Substitutions in a nanobody directed at a BON domain-containing protein

The target is a BON domain-containing protein, or possibly one domain of it: MVFKAATFHGTELYLESEQARRSALESAVANALAVAGGIDASDVTVTAAGQEIRLDGSVATLQEVRRATAVAESIRGVRLVRNRIVVG

The starting binder is a nanobody of 114 residues: QVQLVESGGGLVQAEGSLRLSCLVSGDVFSINPIGWYRQAPGKQREFVARIYPGGDTEYADSVRGRFTISKDNSKKTLYLQMGSLQPEDTAVYYCRLYGVGEYWGQGTQVTVSS

Folding the sequences together gives this model.
């Protein structure tokens, strides 16, 4: 985390706090996918926007596409999963 | 061998609704993104909507909120529910299957009268 001066009465600190929460959520989902059984998520990319998770990339089977959503939905703080993974 | 057959086009008055269908032959329907494009007279073909194997959707800004893409894997059929139609929506609508060469349907004409 880079030090930033507080310049607009907490607005800058709010933005940094939101970015930190998004990074933590992305990492939690990515780690869960990496260790989950039933999916090879090595080509899956996780992006957070607020409490929404978008999944991109590819897996080998349609079952794994569905598995990726289930895993991401299990993470505390995730409200919505947008699954854009393709089979390939 | 993959074939895509669109249907459901026609003439409709402004503010009307229409549902397009695209029947896909072959085993690749469930595992690839599939979507709709349209081409109006004198214009380039443009993206309308797409649905991914995992269920997520994307829409062109011009149709967001008025059109809904969906699919039925058991019937191998892609749908486009079009509401609040305007004359600017007049075009030939094409179904496209991604990821397996370039597969397009023959198109279905939608004409919206003012």
């Amino acid at each position: 985390m880079v030090f930033k001066a507080a310049t607009f009465h907490g607005t800058e600190l709010y933005l940094e706090s939101e970015q930190a929460r998004r990074s933590a959520l992305e990492s939690a989902v990515a780690n869960a996918l990496a260790v989950a059984g039933g999916i090879d998520a090595s080509d899956v990319t996780v992006t957070a926007a607020g409490q929404e998770i978008r999944l991109d990339g590819s897996v080998a089977t349609l079952q794994e596409v569905r598995r990726a959503t289930a895993v991401a939905e299990s993470i505390r703080g995730v409200r919505l999963v947008r699954n854009r993974i393709v089979v390939g | 061998q993959v074939q895509l057959v669109e249907s459901g086009g026609g003439l409709v008055q402004a503010e009307g609704s229409l549902r397009l269908s695209c029947l896909v032959s072959g085993d690749v329907f469930s595992i690839n993104p599939i979507g709709w494009y349209r081409q109006a007279p004198g214009k380039q073909r443009e993206f309308v909507a797409r649905i991914y194997p995992g269920g997520d959707t994307e829409y062109a800004d011009s149709v967001r909120g008025r059109f809904t893409i969906s699919k039925d894997n058991s019937k191998k059929t892609l749908y486009l529910q079009m509401g609040s139609l305007q004359p600017e929506d007049t075009a030939v609508y094409y179904c496209r299957l991604y990821g397996v060469g370039e597969y397009w349907g023959q198109g279905t004409q939608v004409t919206v009268s003012s």

The site of interest comprises target Leu62 and Val65, both helical, and a stretch running from a strand at Arg82 and Asn83 into a loop at Arg84, Ile85, Val86 and Val87. It thus offers positive charges beside aliphatic side chains. All structures and binding outcomes here are computed predictions, not measurements. Residues are numbered sequentially, without an antibody scheme, and each round is compared with the best design so far, called the reference.

Round 1 makes the substitutions Tyr52Phe/Thr57Asn in CDR2, the binder's second recognition loop. The starting design cannot be placed reliably on the target, so neither old residue has known contacts. After the change, the binder shows a predicted loss in affinity. Its placement remains uncertain, leaving no structural explanation, and the starting design stays the reference.

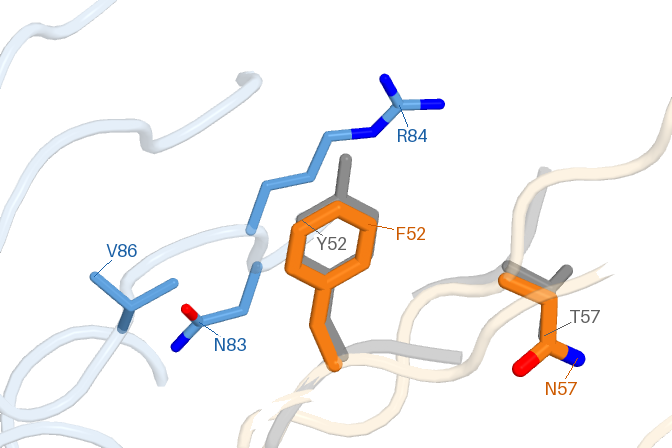
Tyr52Phe/Thr57Asn, with old side chains in gray, new ones in orange, and target Asn83, Arg84 and Val86 in blue. Throughout, dashed lines are the polar contacts of just the one model drawn; the text goes by what most predictions agree on, which may be fewer bonds.

Round 2 tries Asp56Ser, replacing a CDR2 carboxylate, whose partners are likewise undefined, with a small neutral side chain. The computed consequence for complex formation is a loss, and aspartate stays. No dependable pose emerges. A negative charge might be useful near the site's arginines, but this round supplies no contacts to show it.

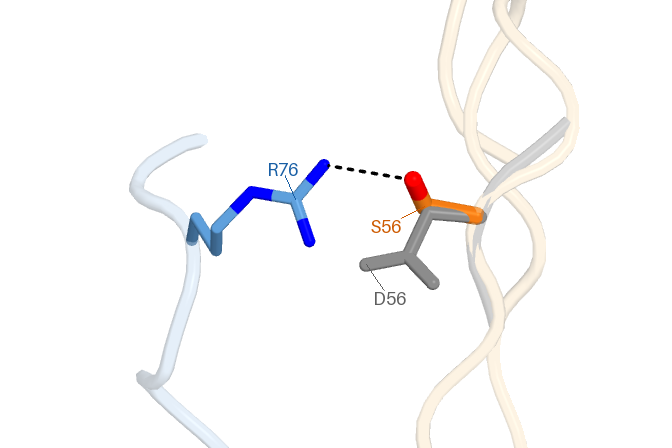
Asp56Ser and target Arg76, with the old binder laid onto the new pose.

Round 3 turns to CDR3 with Val100Arg, exchanging a short hydrophobic residue of unknown contacts for a long, positively charged one. The modelled interface is plausibly more stable, and the variant becomes the reference. The binder can now be placed on the target, yet Arg100 makes no consistent contact with it. Any effect may be indirect, perhaps through the conformation of the loop.

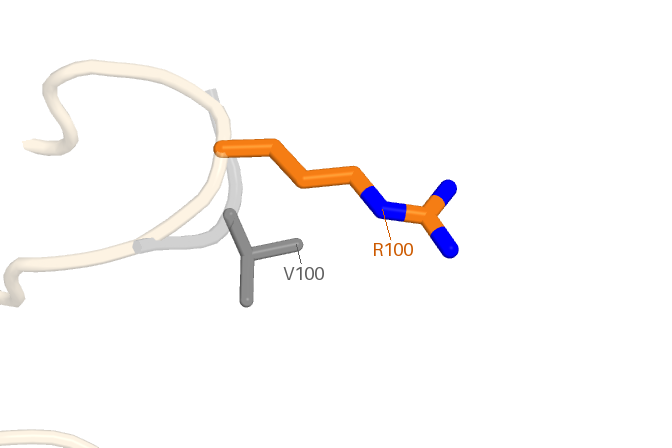
Val100Arg, with no target residue near enough to be drawn.

Round 4 combines Tyr52Trp/Gly54Gln in CDR2. In the reference, Tyr52 rests against target Arg84, while Gly54 grazes target Val65, Asn83 and Ile85. The pair is predicted to be strongly unfavorable for binding and is discarded. The variant has no well-defined pose. Both substitutions add bulk, and this round alone cannot say which is responsible.

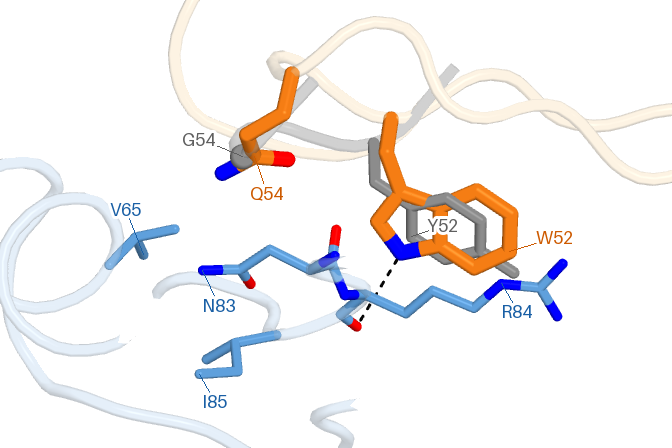
Tyr52Trp/Gly54Gln with target Val65, Asn83, Arg84 and Ile85.

Round 5 makes Tyr52Trp alone, enlarging the ring that lies against target Arg84. Under this substitution the predicted affinity moves upward, and Trp52 is carried forward. The tryptophan keeps the contact with Arg84, although binder Glu58 no longer leans on that arginine. An indole offers a broad, electron-rich face to a guanidinium group, which may account for the gain. By comparison, Gly54Gln is the likely cause of the loss in round 4.

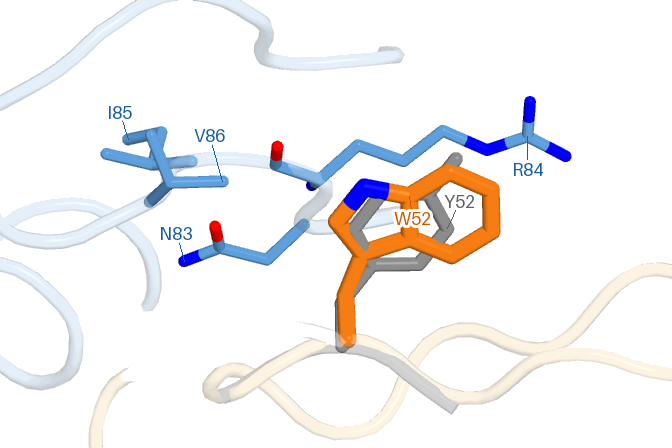
Tyr52Trp with target Asn83, Arg84, Ile85 and Val86.

Round 6 introduces Gly55Ala/Asp56Asn. Gly55 brushes target Asn83, while Asp56 lies along target Arg82, Asn83 and Arg84 and forms salt bridges with both arginines. For this binder, the pair greatly hinders predicted binding, and the reference stands. A reliable pose is lost. Asparagine keeps roughly the shape of aspartate without its charge, so broken salt bridges are a reasonable explanation, although alanine could also strain the glycine-rich turn.

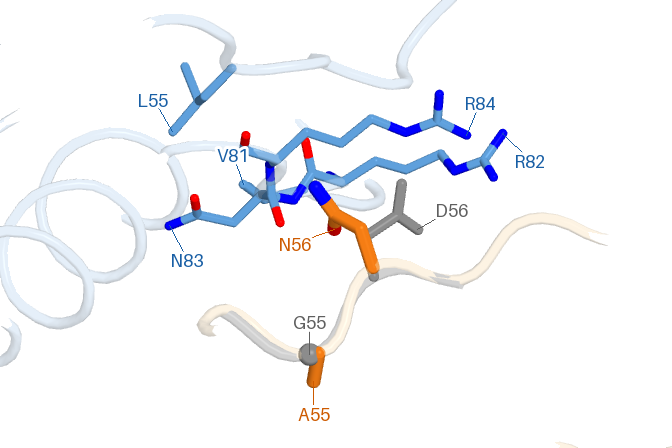
Gly55Ala/Asp56Asn laid onto the earlier design's pose, with target Leu55, Val81, Arg82, Asn83 and Arg84.

Round 7 tests Trp52Gln, putting a flexible amide in place of the indole that meets target Arg84. After this substitution the binder is expected to show a large loss in affinity, so tryptophan stays. The complex is no longer well defined. Glutamine can form hydrogen bonds, but presumably cannot replace an aromatic surface against the arginine.

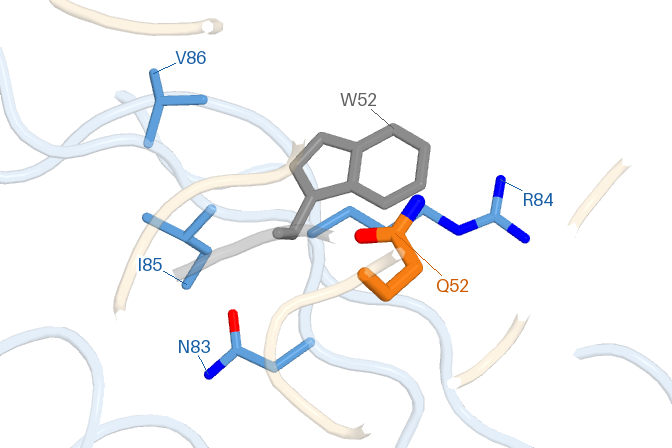
Trp52Gln with target Asn83, Arg84, Ile85 and Val86.

Round 8 applies Ile31Lys/Thr57Glu. Ile31, in CDR1, sits against target Val87, and Thr57 has a backbone hydrogen bond to target Arg82. The predicted consequence for complex formation is little difference, and the reference is retained. Lys31 still contacts Val87 and adds a hydrogen bond between their backbones, whereas Glu57 only skims Arg82. Elsewhere, binder Trp52 reaches target Val86 and binder Glu58 returns to target Arg84. These additions may offset the hydrogen bond lost at position 57.

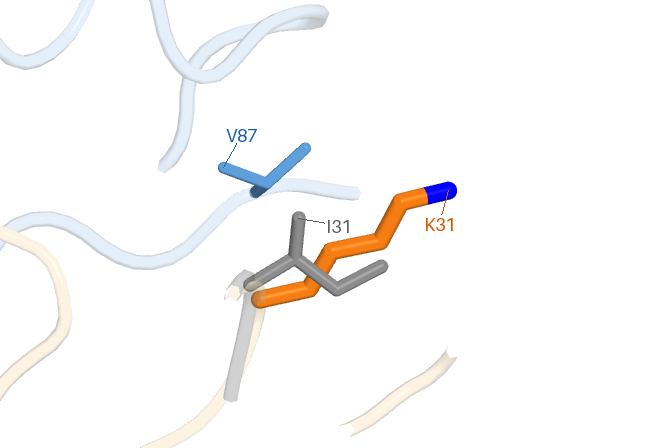
Ile31Lys with target Val87.

Round 9 joins Trp52Phe/Arg100Met, shrinking the ring beside target Arg84 and neutralizing a CDR3 residue that has no regular partner. The modelled interface is plausibly much less stable, and neither substitution is kept. The variant cannot be positioned with confidence. Each change removes a residue associated with an earlier gain, so either or both may be responsible.

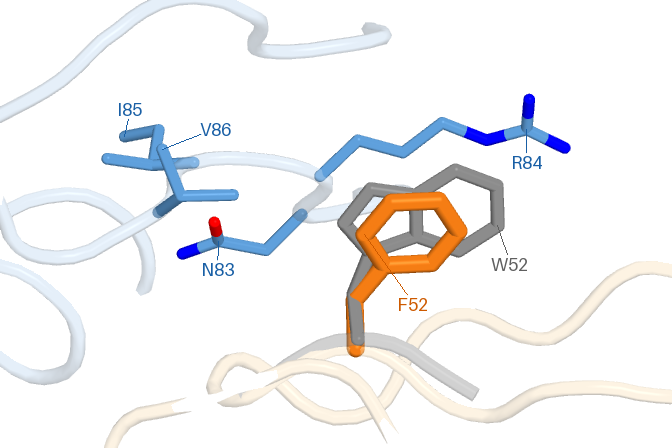
Trp52Phe with target Asn83, Arg84, Ile85 and Val86.

Round 10 makes Gly54Arg, where the glycine lightly touches target Val65 and Asn83. The substitution is computed to be highly unfavorable for binding and is dropped. No trustworthy pose remains. Together with round 4, this suggests that position 54 has little room for a long side chain, whether charged or neutral, or that the turn needs backbone angles most accessible to glycine.

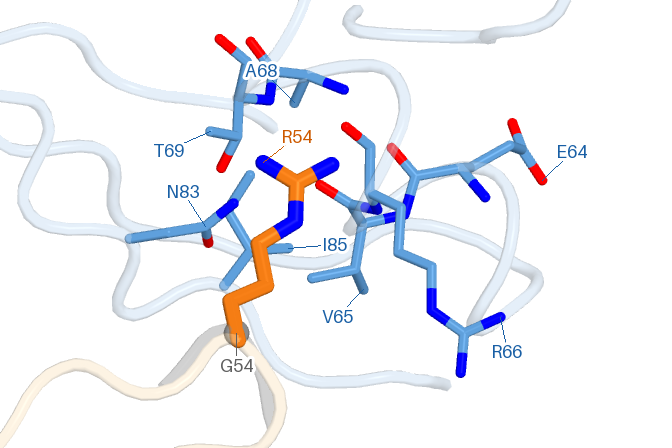
Gly54Arg laid onto the earlier design's pose, with target Glu64, Val65, Arg66, Ala68, Thr69, Asn83 and Ile85.

Round 11 tries Trp52Asp, exchanging the ring against target Arg84 for a carboxylate. Predicted affinity moves sharply downward, and Trp52 is retained. The binder again lacks a credible placement. Although aspartate complements arginine in charge, the inference from this round and round 7 is that the position depends on broad aromatic packing.

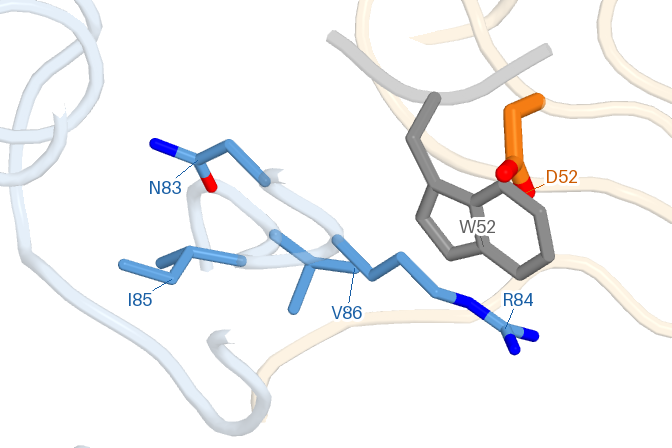
Trp52Asp with target Asn83, Arg84, Ile85 and Val86.

Round 12 introduces Ile31Phe, replacing the branched side chain on target Val87 with a ring. For this binder, the substitution helps predicted binding, and it enters the reference. Phe31 lies against Val87, and their backbones share a hydrogen bond. Lys31 makes the same bond in round 8 without a net gain, so the hydrophobic ring may contribute too, though the accompanying Thr57Glu clouds that comparison.

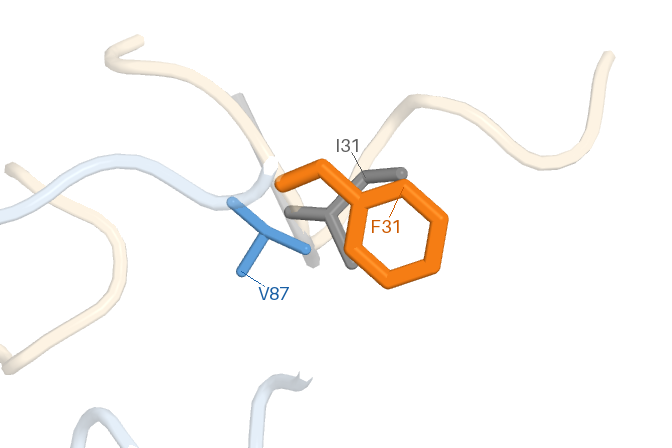
Ile31Phe with target Val87.

Round 13 makes Ser30Phe at the neighboring CDR1 position, where serine just reaches target Leu62. Afterward the binder shows approximate parity with the reference in predicted affinity, and serine stays. Phe30 also makes only glancing contact with Leu62, so its ring probably buries little surface. Binder Glu58 gains a salt bridge with target Arg84, without an evident net benefit.

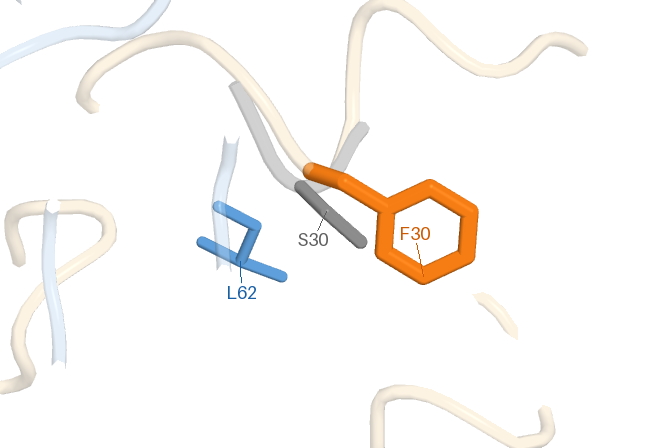
Ser30Phe with target Leu62.

Round 14 continues along CDR1 with Asn32Leu/Pro33Ala. Asn32 has no persistent target contact, and Pro33 rests on target Val86. The computed consequence for complex formation is a gain, and both substitutions are adopted. Leu32 only brushes target Val86 and Val87, and Ala33 grazes Val86. In CDR2, however, Pro53 now settles against Val86 and Glu58 forms a salt bridge with target Arg84. The pair may let the adjacent loop seat better, but neither substitution can be credited separately.

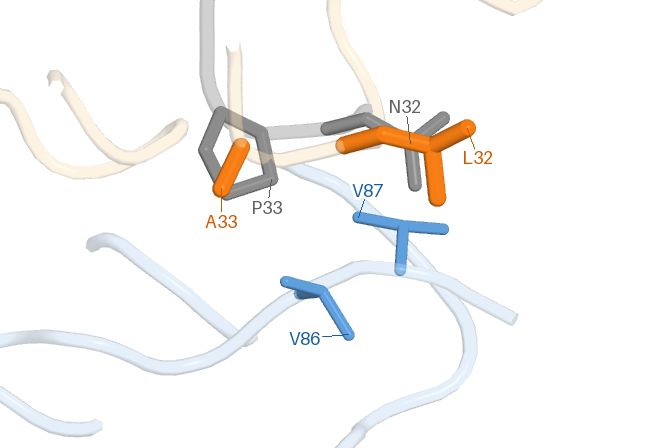
Asn32Leu/Pro33Ala with target Val86 and Val87.

Round 15 combines Phe31Asn/Asp56Glu. In the current reference, Phe31 contacts target Leu62 as well as Val87, and Asp56 both lies against and forms salt bridges with target Arg82 and Arg84. The predicted interface is plausibly far less stable, and the reference is unchanged. Asn31 preserves the packing and backbone hydrogen bond with Val87 but loses Leu62, while Glu56 keeps Arg82 but loses Arg84. New packing of binder Trp52 on target Val86, and of binder Glu58 on Arg84, does not compensate. The cause could be reduced hydrophobic contact, a carboxylate displaced by the extra methylene, or both.

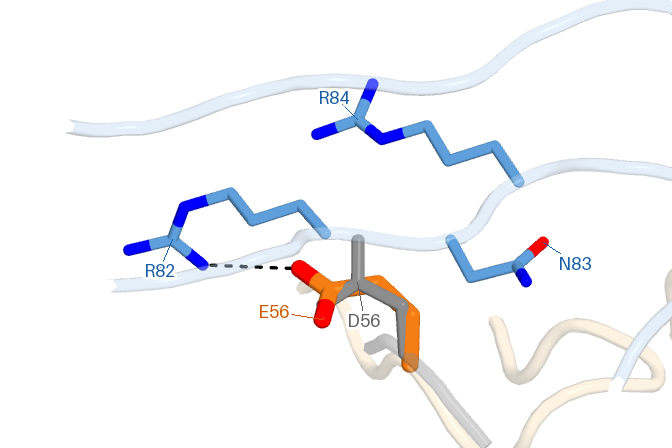
Asp56Glu with target Arg82, Asn83 and Arg84.

Round 16 tests Pro53Phe, at the CDR2 proline that sits on target Val86. The substitution is predicted to be very unfavorable for binding, and proline is kept. The pose becomes uncertain. Phenylalanine is hydrophobic, but it may be too large for this space, and it lacks the backbone restraint that proline gives a turn.

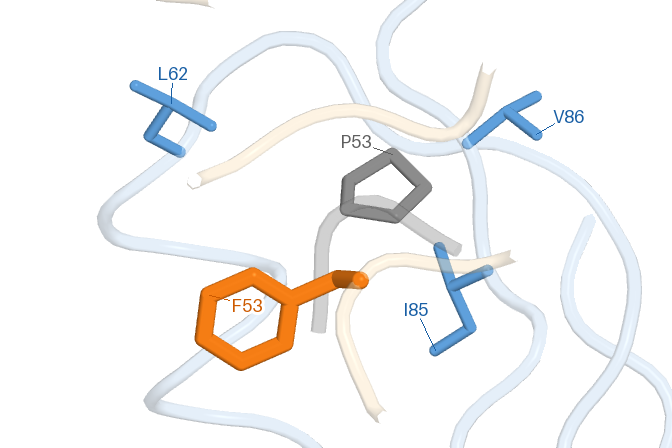
Pro53Phe with target Leu62, Ile85 and Val86.

The best design overall is the reference established in round 14, carrying Ile31Phe/Asn32Leu/Pro33Ala/Tyr52Trp/Val100Arg. It is predicted to bind far better than the starting nanobody, and its interface is modelled with confidence.

Its sequence is: QVQLVESGGGLVQAEGSLRLSCLVSGDVFSFLAIGWYRQAPGKQREFVARIWPGGDTEYADSVRGRFTISKDNSKKTLYLQMGSLQPEDTAVYYCRLYGRGEYWGQGTQVTVSS

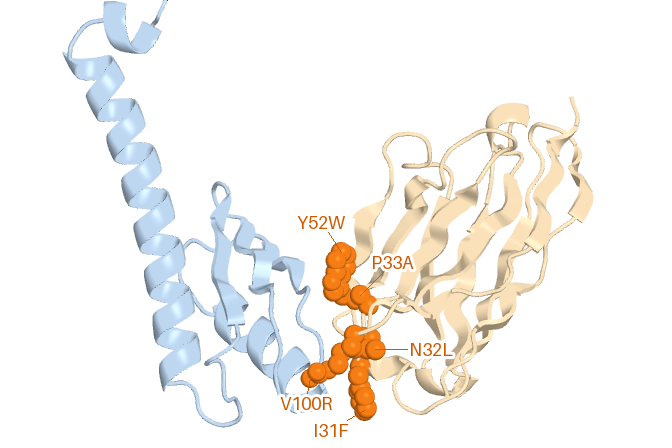
The whole final complex, with the target in pale blue, the binder in pale orange, and side chains that differ from the start as orange spheres.

The predictions favor a binder that meets the target's arginines with both an aromatic face and negative charge. In CDR2, Trp52 covers target Arg84, Asp56 bridges target Arg82 and Arg84, and Glu58 adds a salt bridge to Arg84. The aliphatic part of the site is matched by nonpolar residues: compact Pro53 on target Val86, and Phe31 on target Leu62 and Val87, with a backbone hydrogen bond to the latter. Binder Arg100 and the Leu32/Ala33 pair are also favored, probably indirectly, since they make little or no contact themselves.

The predictions argue against glutamine or aspartate at binder position 52, a bulky ring at 53, and long side chains in place of Gly54. Every variant that replaces Asp56 also fares worse, although only serine is tested alone. Added bulk at position 30 brings no clear benefit. The favored design keeps the CDR2 turn from Pro53 through Asp56 intact and places larger aromatic side chains at positions 31 and 52, where there is target surface for them to cover.